# Mutating a nanobody against an LmbE family protein

Our target was an LmbE family protein from Actinomycetes. Its site combined helices, a short stretch of strand and several loops.

Target sequence: MAAQLLPIPTDWQTALVLVAHPDDPEYGMAAAVARWTGEGRRVVYALASSGERGIEGLSPAECGPLREAEQRASASIVGVDEVEFWGFPDSDIRNVPELRAKIAETVERFRPQVIVSLFGGPEWAPGMPNQRDHMEFAAAVLDAYDALESPPPWLFENGPAATHGVDVEDQIDTAVHALAAHDRYLSVLDPDTPVLDQARAQIEMATAPRTDDPHGHVAGFELKRGHTG

Starting nanobody: EVQLVESGGGLVQPGGSLRLSCAASGYTIGISTMGWYRQAPGKGREFVAAISRDGSTKYADSVKGRFTISRDNSKNTVYLQMNSLRAEDTAVYYCAANEDRLGGGVYWGQGTQVTVSS

The two are predicted to dock like this:
Amino acid sequence: MAAQLLPIPTDWQTALVLVAHPDDPEYGMAAAVARWTGEGRRVVYALASSGERGIEGLSPAECGPLREAEQRASASIVGVDEVEFWGFPDSDIRNVPELRAKIAETVERFRPQVIVSLFGGPEWAPGMPNQRDHMEFAAAVLDAYDALESPPPWLFENGPAATHGVDVEDQIDTAVHALAAHDRYLSVLDPDTPVLDQARAQIEMATAPRTDDPHGHVAGFELKRGHTG
Amino acid sequence: EVQLVESGGGLVQPGGSLRLSCAASGYTIGISTMGWYRQAPGKGREFVAAISRDGSTKYADSVKGRFTISRDNSKNTVYLQMNSLRAEDTAVYYCAANEDRLGGGVYWGQGTQVTVSS
């Protein structure tokens, strides 16, 4: 039943990925991004924060630039040349007019046909809560989108209730390396597991086949706004 | 390959106890929220228990006080101790892993059958 995901539309050139923190694109989106850029499309990353509170033992002033560098290295691996960091506070992202204005300004500047953002619901599954920064940011993206005069045709979230999919079988290794580019972050997160092994485990879980065919790796997206949705 | 493999299910009398195990391979459970879910014939999958990365636990109301979720990160294993079992606990029990960052999603195990015969 759930194996019948619709294909992502193909009649577009520019996608804007709107996320909260470094590594957000890598877990569920980077395989699809690698496919899109490999097909000659333009993908832009915009991040609300620099993840500056994300490494135990580093001050925000030390951590922010480090994680920005990791995100840029990751983006380069998947063919993304344009990465922005907006300077909103990590661990305290709020759906406020300033954030909504930044989203709107960025959408108007890049004029994407596709927006991809992070999951904003309260739980990934019952008992498995979503983080507050993600819920606040996703709400801001939806509110900003709804206020646009000429919104992009499609807005997707990467989350548990996928309606559309991208076949990513050929992009798994690229996505693994893109996540592994967050070298310092992952080495602190799980010091006992080599960074590349951590990355492979996470990408395999995020793109797991939806059928019993072991070669059916898929990146899933939920259409939140726009055509046919 | 990432696998979550449940074991410890079986047939038990009402009032009995079982301990389910979920052994993970290719994945480190200590960095995730781990959970147990169950699905009875003809019903949807329902939440049973979860344990977050920091050790905090949550339980469905129907099992609170009877079931205990725990983890042993050194064995890469999560457990569900089920006491005072009732016929309505009969179901296939699934282990699940969730990374709380974007794109982690929920990964499910194969399931193990628990049957409580009255």

The structures and binding effects you'll meet here were all computed, not measured. Residues are numbered sequentially along each chain, not by an antibody scheme. Each round mutated the best design so far, which I'll call the template.

## Round 1: Gly103 to Asn

With Gly103 to Asn, predicted binding improved greatly. This CDR3 glycine had only grazed the target's Tyr27, Gly28, Trp124 and Asn158. Asparagine reached target His134, presumably filling vacant space with an amide suited to that polar ring. This became the template.

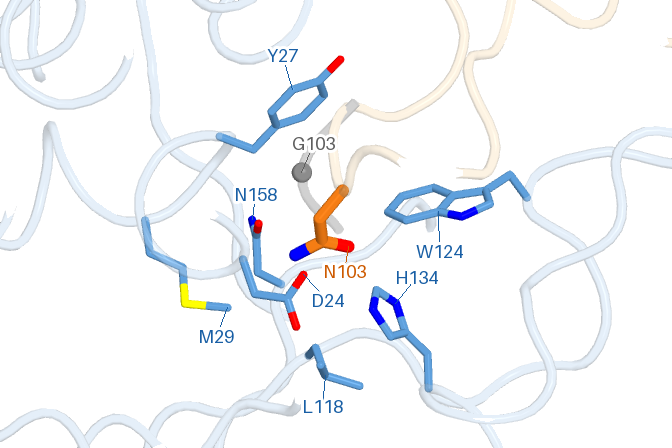
Gly103 to Asn near target Trp124, His134 and Asn158, with the old side chain gray, the new orange and target residues blue. In every panel, a dashed line is a polar contact in that particular model; the discussion ignores those that don't recur across predictions.

## Round 2: Thr28 to Pro

The Thr28 to Pro variant was predicted to engage the target far less strongly than the template. In CDR1, threonine had hydrogen-bonded to target Asp190, and proline has no donor to offer. The variant could not be placed reliably, so that explanation was only an inference. Threonine stayed.

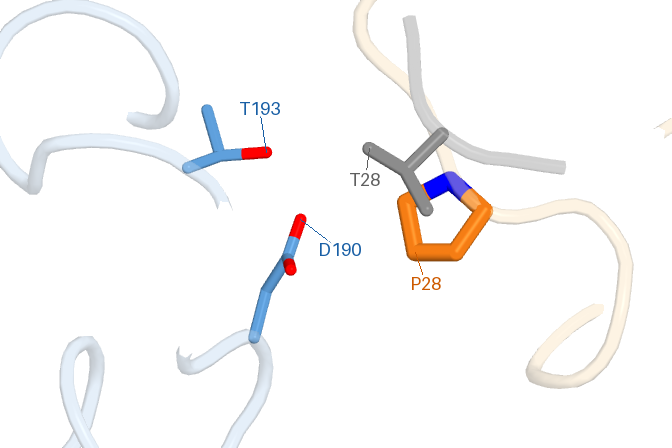
Thr28 to Pro, with target Asp190 and Thr193.

## Round 3: Asn103 to Leu

Carrying Asn103 to Leu, the binder formed a far weaker modelled interaction, and its position became uncertain. Leucine is about asparagine's size, so the spot beside target His134 may have needed polarity as well as bulk. Asparagine stayed.

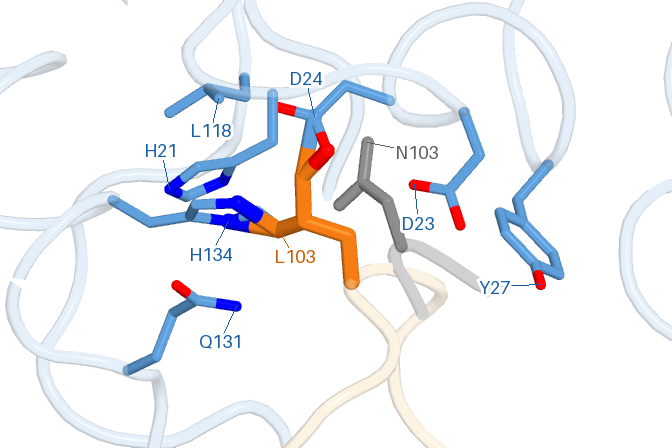
Asn103 to Leu, with target Asp23, Asp24 and His134.

## Round 4: Tyr27 to Arg

For the binder's Tyr27 to Arg, association was predicted to be strongly disfavored. This CDR1 ring had rested against target Met205. Arginine instead met target Leu189, with a hydrogen bond between backbones. The binder shifted, and its Asn103 lost target His134. The mutation was dropped.

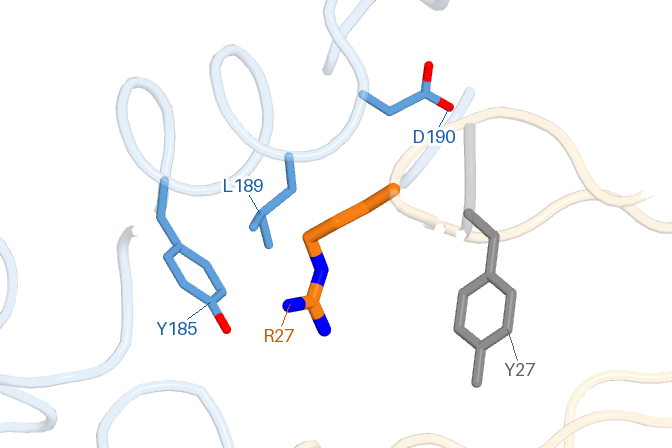
Binder Tyr27 to Arg near target Leu189 and Asp190, with the old binder laid onto the new pose.

## Round 5: Met34 to Asn and Arg101 to Pro

Met34 to Asn with Arg101 to Pro severely impaired predicted binding. Met34, in CDR1, had brushed target Met128, while Arg101, in CDR3, lay against target Leu189. No dependable structure emerged. Proline may have distorted the loop, but either mutation could have been responsible, and neither was kept.

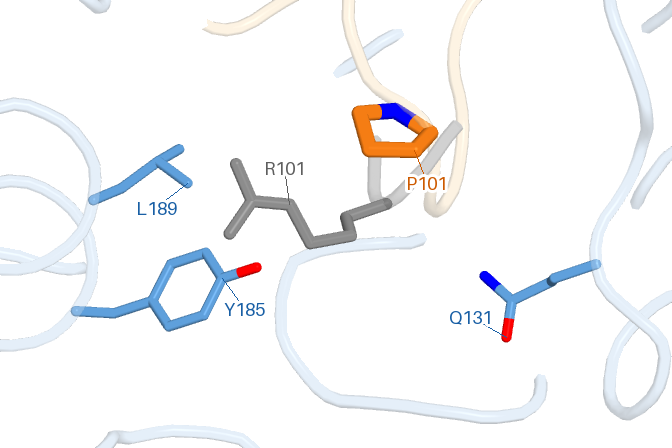
Arg101 to Pro, with target Gln131, Tyr185 and Leu189.

## Round 6: Ala50 to Gln and Gly105 to Val

So here was the deal with Ala50 to Gln plus Gly105 to Val: it was predicted to bind far worse. Ala50, in CDR2, had skimmed target Gly127, and Gly105, in CDR3, had skimmed target Trp124. Either larger side chain might have caused crowding, but the modelled complex was too uncertain to tell. The template stood.

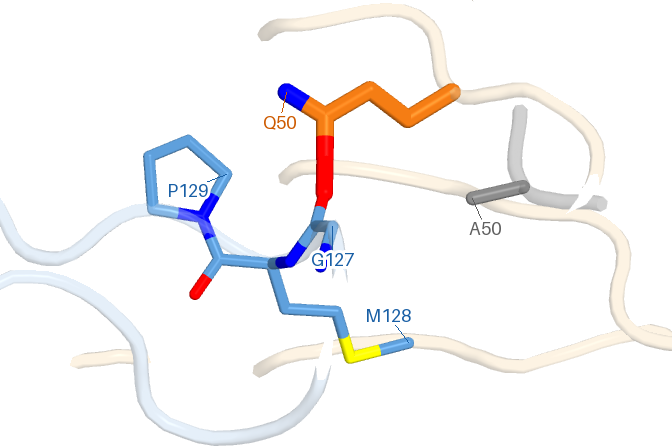
Ala50 to Gln, with target Gly127, Met128 and Pro129.

## Round 7: Tyr27 to Glu

With the binder's Tyr27 to Glu, predicted binding deteriorated sharply, and no convincing arrangement emerged. Both charges had now fared badly here, suggesting that target Met205 preferred an uncharged ring for a neighbor. Tyrosine stayed.

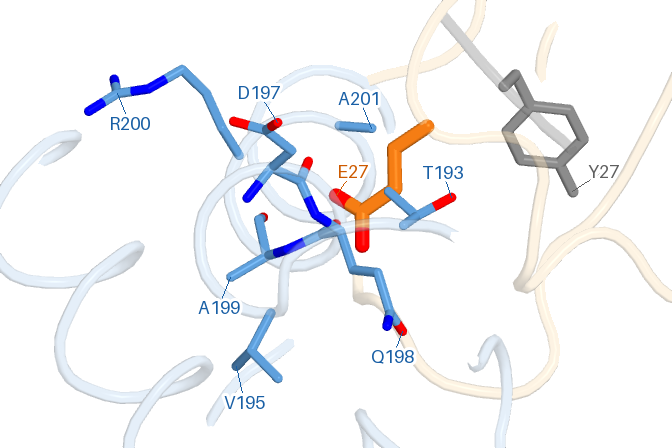
Binder Tyr27 to Glu near target Gln198 and Ala201, with the variant laid onto the earlier design's pose.

## Round 8: Gly105 to Arg and Val106 to Leu

The Gly105 to Arg, Val106 to Leu variant engaged the target far less strongly in the prediction. Arginine hydrogen-bonded to the target backbone at Ala208 and Val218, but sat near the similarly charged Arg210. Position 106 kept target Met128 and traded Trp124 for Ala125, and the binder shifted. Repulsion may have outweighed the new bonds. Both mutations were dropped.

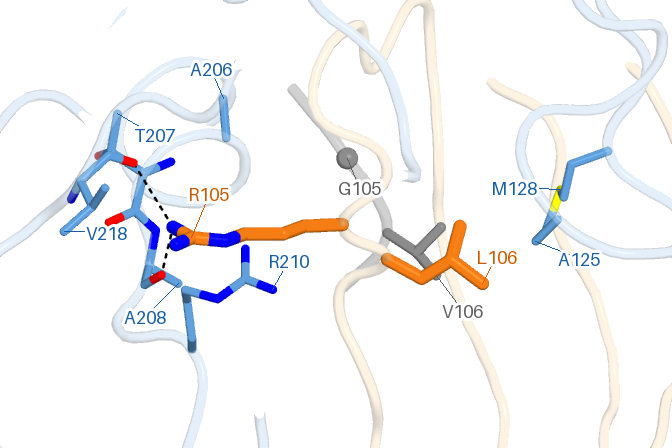
Gly105 to Arg and Val106 to Leu near target Met128, Ala208 and Arg210, with the old binder laid onto the new pose.

## Round 9: Asn103 to Pro and Val106 to Gly

Carrying Asn103 to Pro and Val106 to Gly, the binder formed a much weaker predicted interaction, with no trustworthy placement. The pair removed both the amide beside target His134 and the hydrophobic side chain against target Trp124 and Met128. Either loss could have mattered, and the template stood.

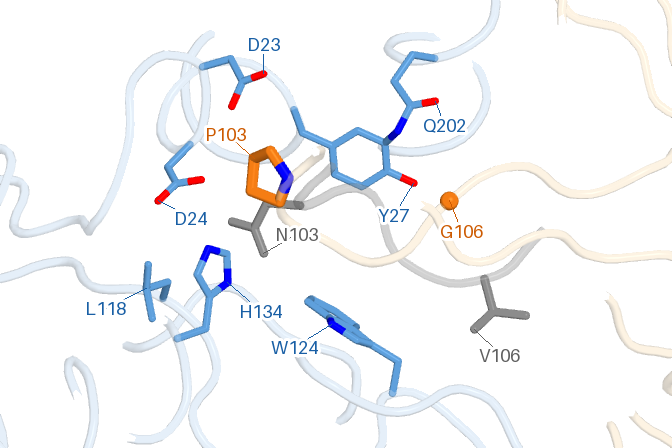
Asn103 to Pro and Val106 to Gly, with target Trp124 and His134.

## Round 10: Asn103 to Gln

For Asn103 to Gln, predicted association was about on par with the template. The longer amide touched target Leu118, Trp124 and His134, and hydrogen-bonded to His134 and the Asn158 backbone. That fitted a preference for amides here, although the extra contacts brought no evident gain. Asparagine stayed.

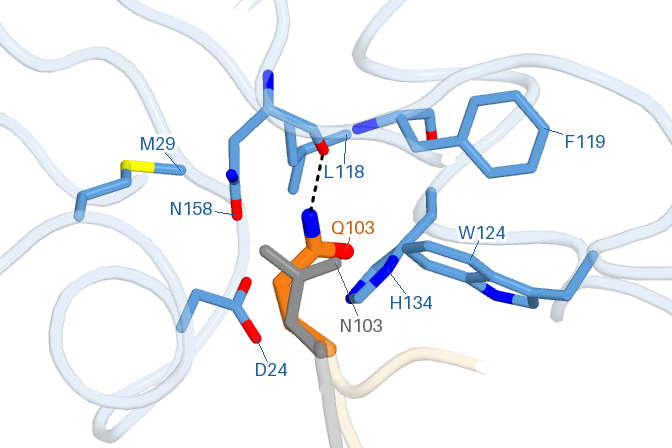
Asn103 to Gln, with target Leu118, Trp124, His134 and Asn158.

## Round 11: Asn103 to Pro and Val106 to Ile

Asn103 to Pro with Val106 to Ile impaired predicted binding. Proline left target His134 and lay against the target's Tyr27, Gly28, Trp124 and Asn158. Isoleucine retained target Trp124 and Met128 and added Ala125. The drop was milder than with glycine at 106, suggesting that hydrophobic bulk there helped. Neither mutation was kept.

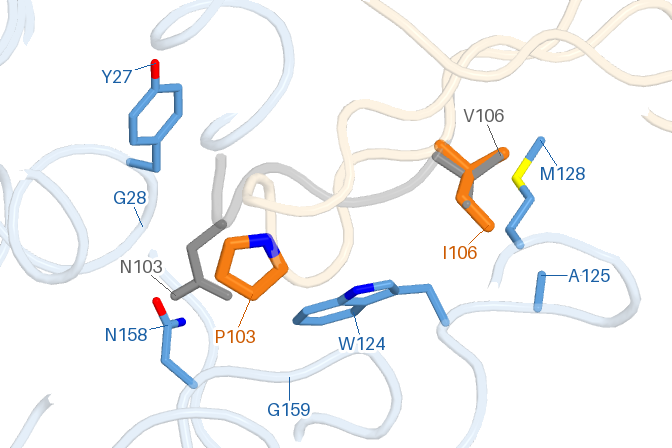
Asn103 to Pro and Val106 to Ile near target Trp124, Met128 and Asn158, with the old binder laid onto the new pose.

## Round 12: Ile31 to Val and Gly105 to Phe

Ile31 to Val plus Gly105 to Phe was predicted to bind about the same. In CDR1, valine preserved the contact with target Asp190. Phenylalanine settled against target Gly28, Trp124, Asn158 and Ala206, but the binder's Asn103 lost target His134. Gains and losses may have cancelled, and the template stood.

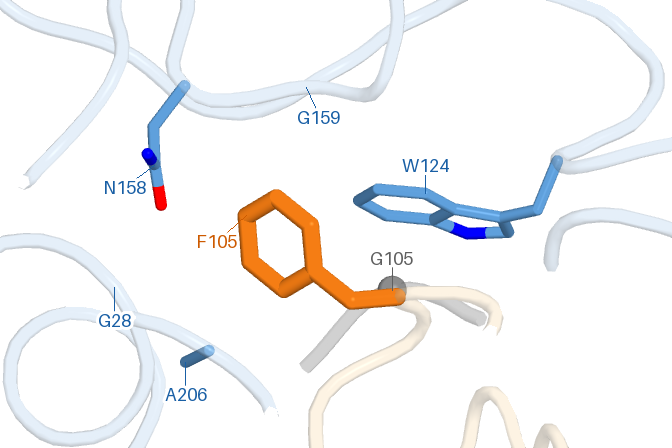
Gly105 to Phe, with target Gly28, Trp124, Asn158 and Ala206.

## Round 13: Asp100 to Val and Arg101 to Tyr

With Asp100 to Val and Arg101 to Tyr, predicted binding deteriorated. Position 100, in CDR3, still only grazed target Gln131, while position 101 moved from target Leu189 to target Tyr27. The neighboring binder residue, Leu102, lost both of those partners, perhaps a cost that new contacts elsewhere could not repay. The pair was dropped.

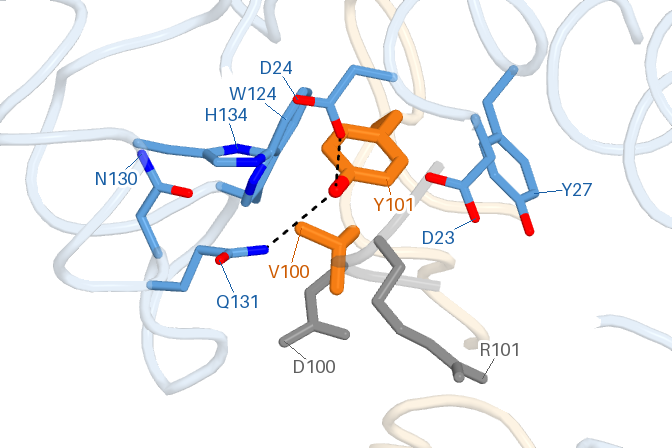
Asp100 to Val and Arg101 to Tyr near target Tyr27 and Gln131, with the old binder laid onto the new pose.

## Round 14: Leu102 to Phe and Gly105 to Leu

The Leu102 to Phe, Gly105 to Leu variant was predicted to engage the target more strongly. Phenylalanine kept its predecessor's target partners, Tyr27, Leu189 and Gln202, while Leu105 nestled against target Trp124 and Pro160. Both plausibly buried more nonpolar surface, though I can't credit either alone. Together they entered the template.

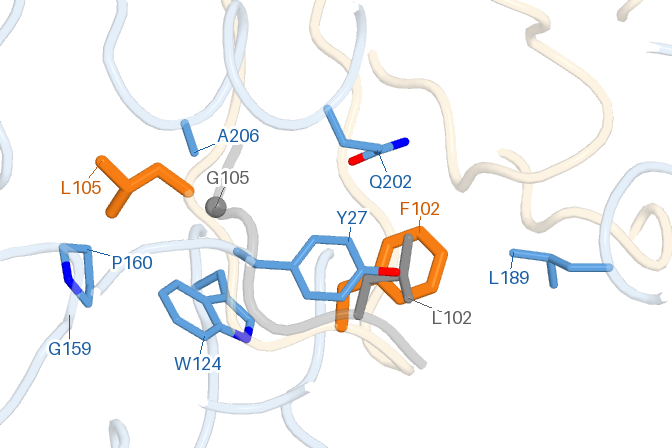
Leu102 to Phe and Gly105 to Leu, with target Tyr27, Trp124, Pro160 and Leu189.

## Round 15: Gly104 to Ser

Carrying Gly104 to Ser, the binder formed a stronger predicted interaction. This CDR3 glycine had hardly reached target Trp124. Serine leaned on target Tyr27, and the binder's Asn103 gained a hydrogen bond to the target's Asn158 backbone. A small side chain may have steadied the loop without crowding it. This became the template.

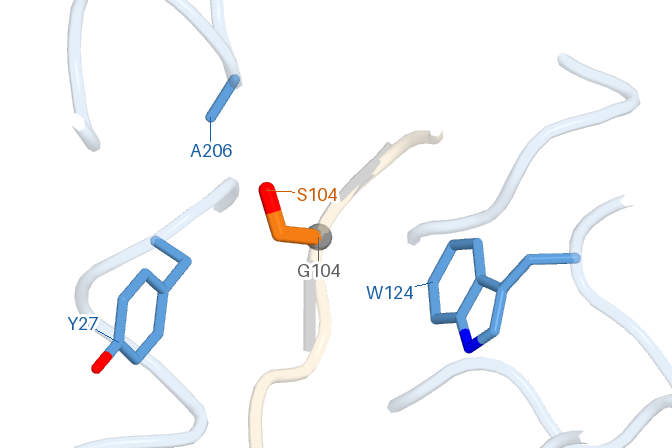
Gly104 to Ser, with target Tyr27, Trp124 and Ala206.

## Round 16: Ile31 to Val and Ser104 to Val

For Ile31 to Val with Ser104 to Val, predicted association was strongly disfavored. Position 31 lost target Leu189, position 104 still touched target Tyr27, and the binder's Val2 lost target Glu204 and Met205. Val31 had appeared in a neutral pair earlier, so I'd suspect the branched Val104, though it was never tested alone. Neither was kept.

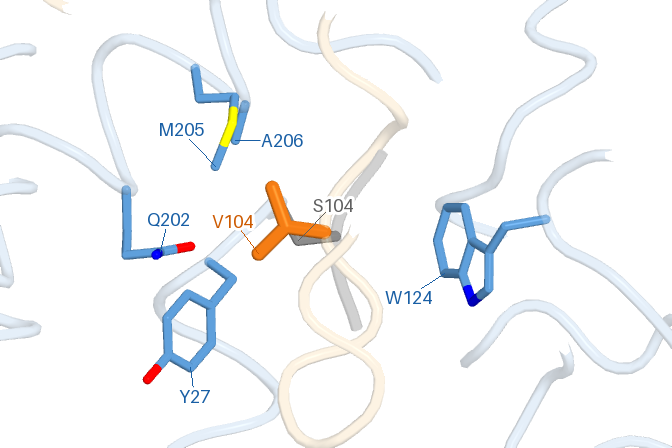
Ser104 to Val, with target Tyr27, Trp124 and Met205.

## What this target wanted

The best design came from round 15 and was predicted to bind far better than the start. It carried Leu102 to Phe, Gly103 to Asn, Gly104 to Ser and Gly105 to Leu.

Final sequence: EVQLVESGGGLVQPGGSLRLSCAASGYTIGISTMGWYRQAPGKGREFVAAISRDGSTKYADSVKGRFTISRDNSKNTVYLQMNSLRAEDTAVYYCAANEDRFNSLVYWGQGTQVTVSS

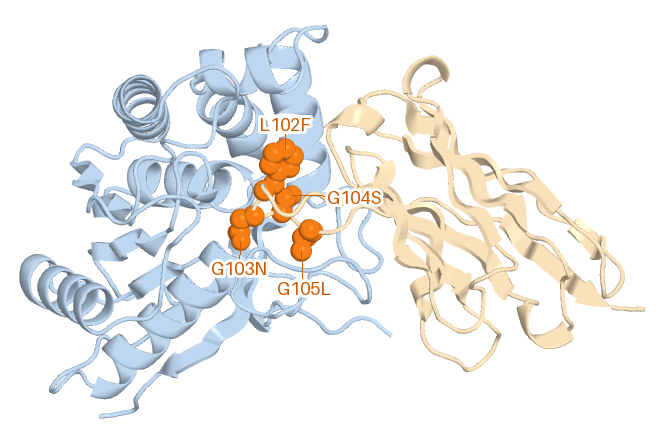
The whole final complex, with the target pale blue, the binder pale orange and the side chains that differ from the start as orange spheres.

So what did the predictions favor? In CDR3, they favored an amide at 103, where asparagine ended up hydrogen-bonded to target Phe119 and Asn158, and a small serine at 104. Hydrophobic side chains flanked these: Phe102 against target Tyr27, Leu189 and Gln202, Leu105 against target Trp124 and Pro160, and Val106 against target Trp124 and Met128.

In CDR1, they favored keeping the binder's Tyr27 against target Met205, and Thr28 as a hydrogen-bonding partner for target Asp190. The framework's Tyr37 and Phe47, never mutated, rested on the target loop around Pro126.

The predictions argued against charge at binder position 27, proline at 28 and leucine at 103. With less certainty, because they came in pairs, they also argued against replacing Arg101, and against proline at 103, valine at 104, arginine at 105 and glycine at 106.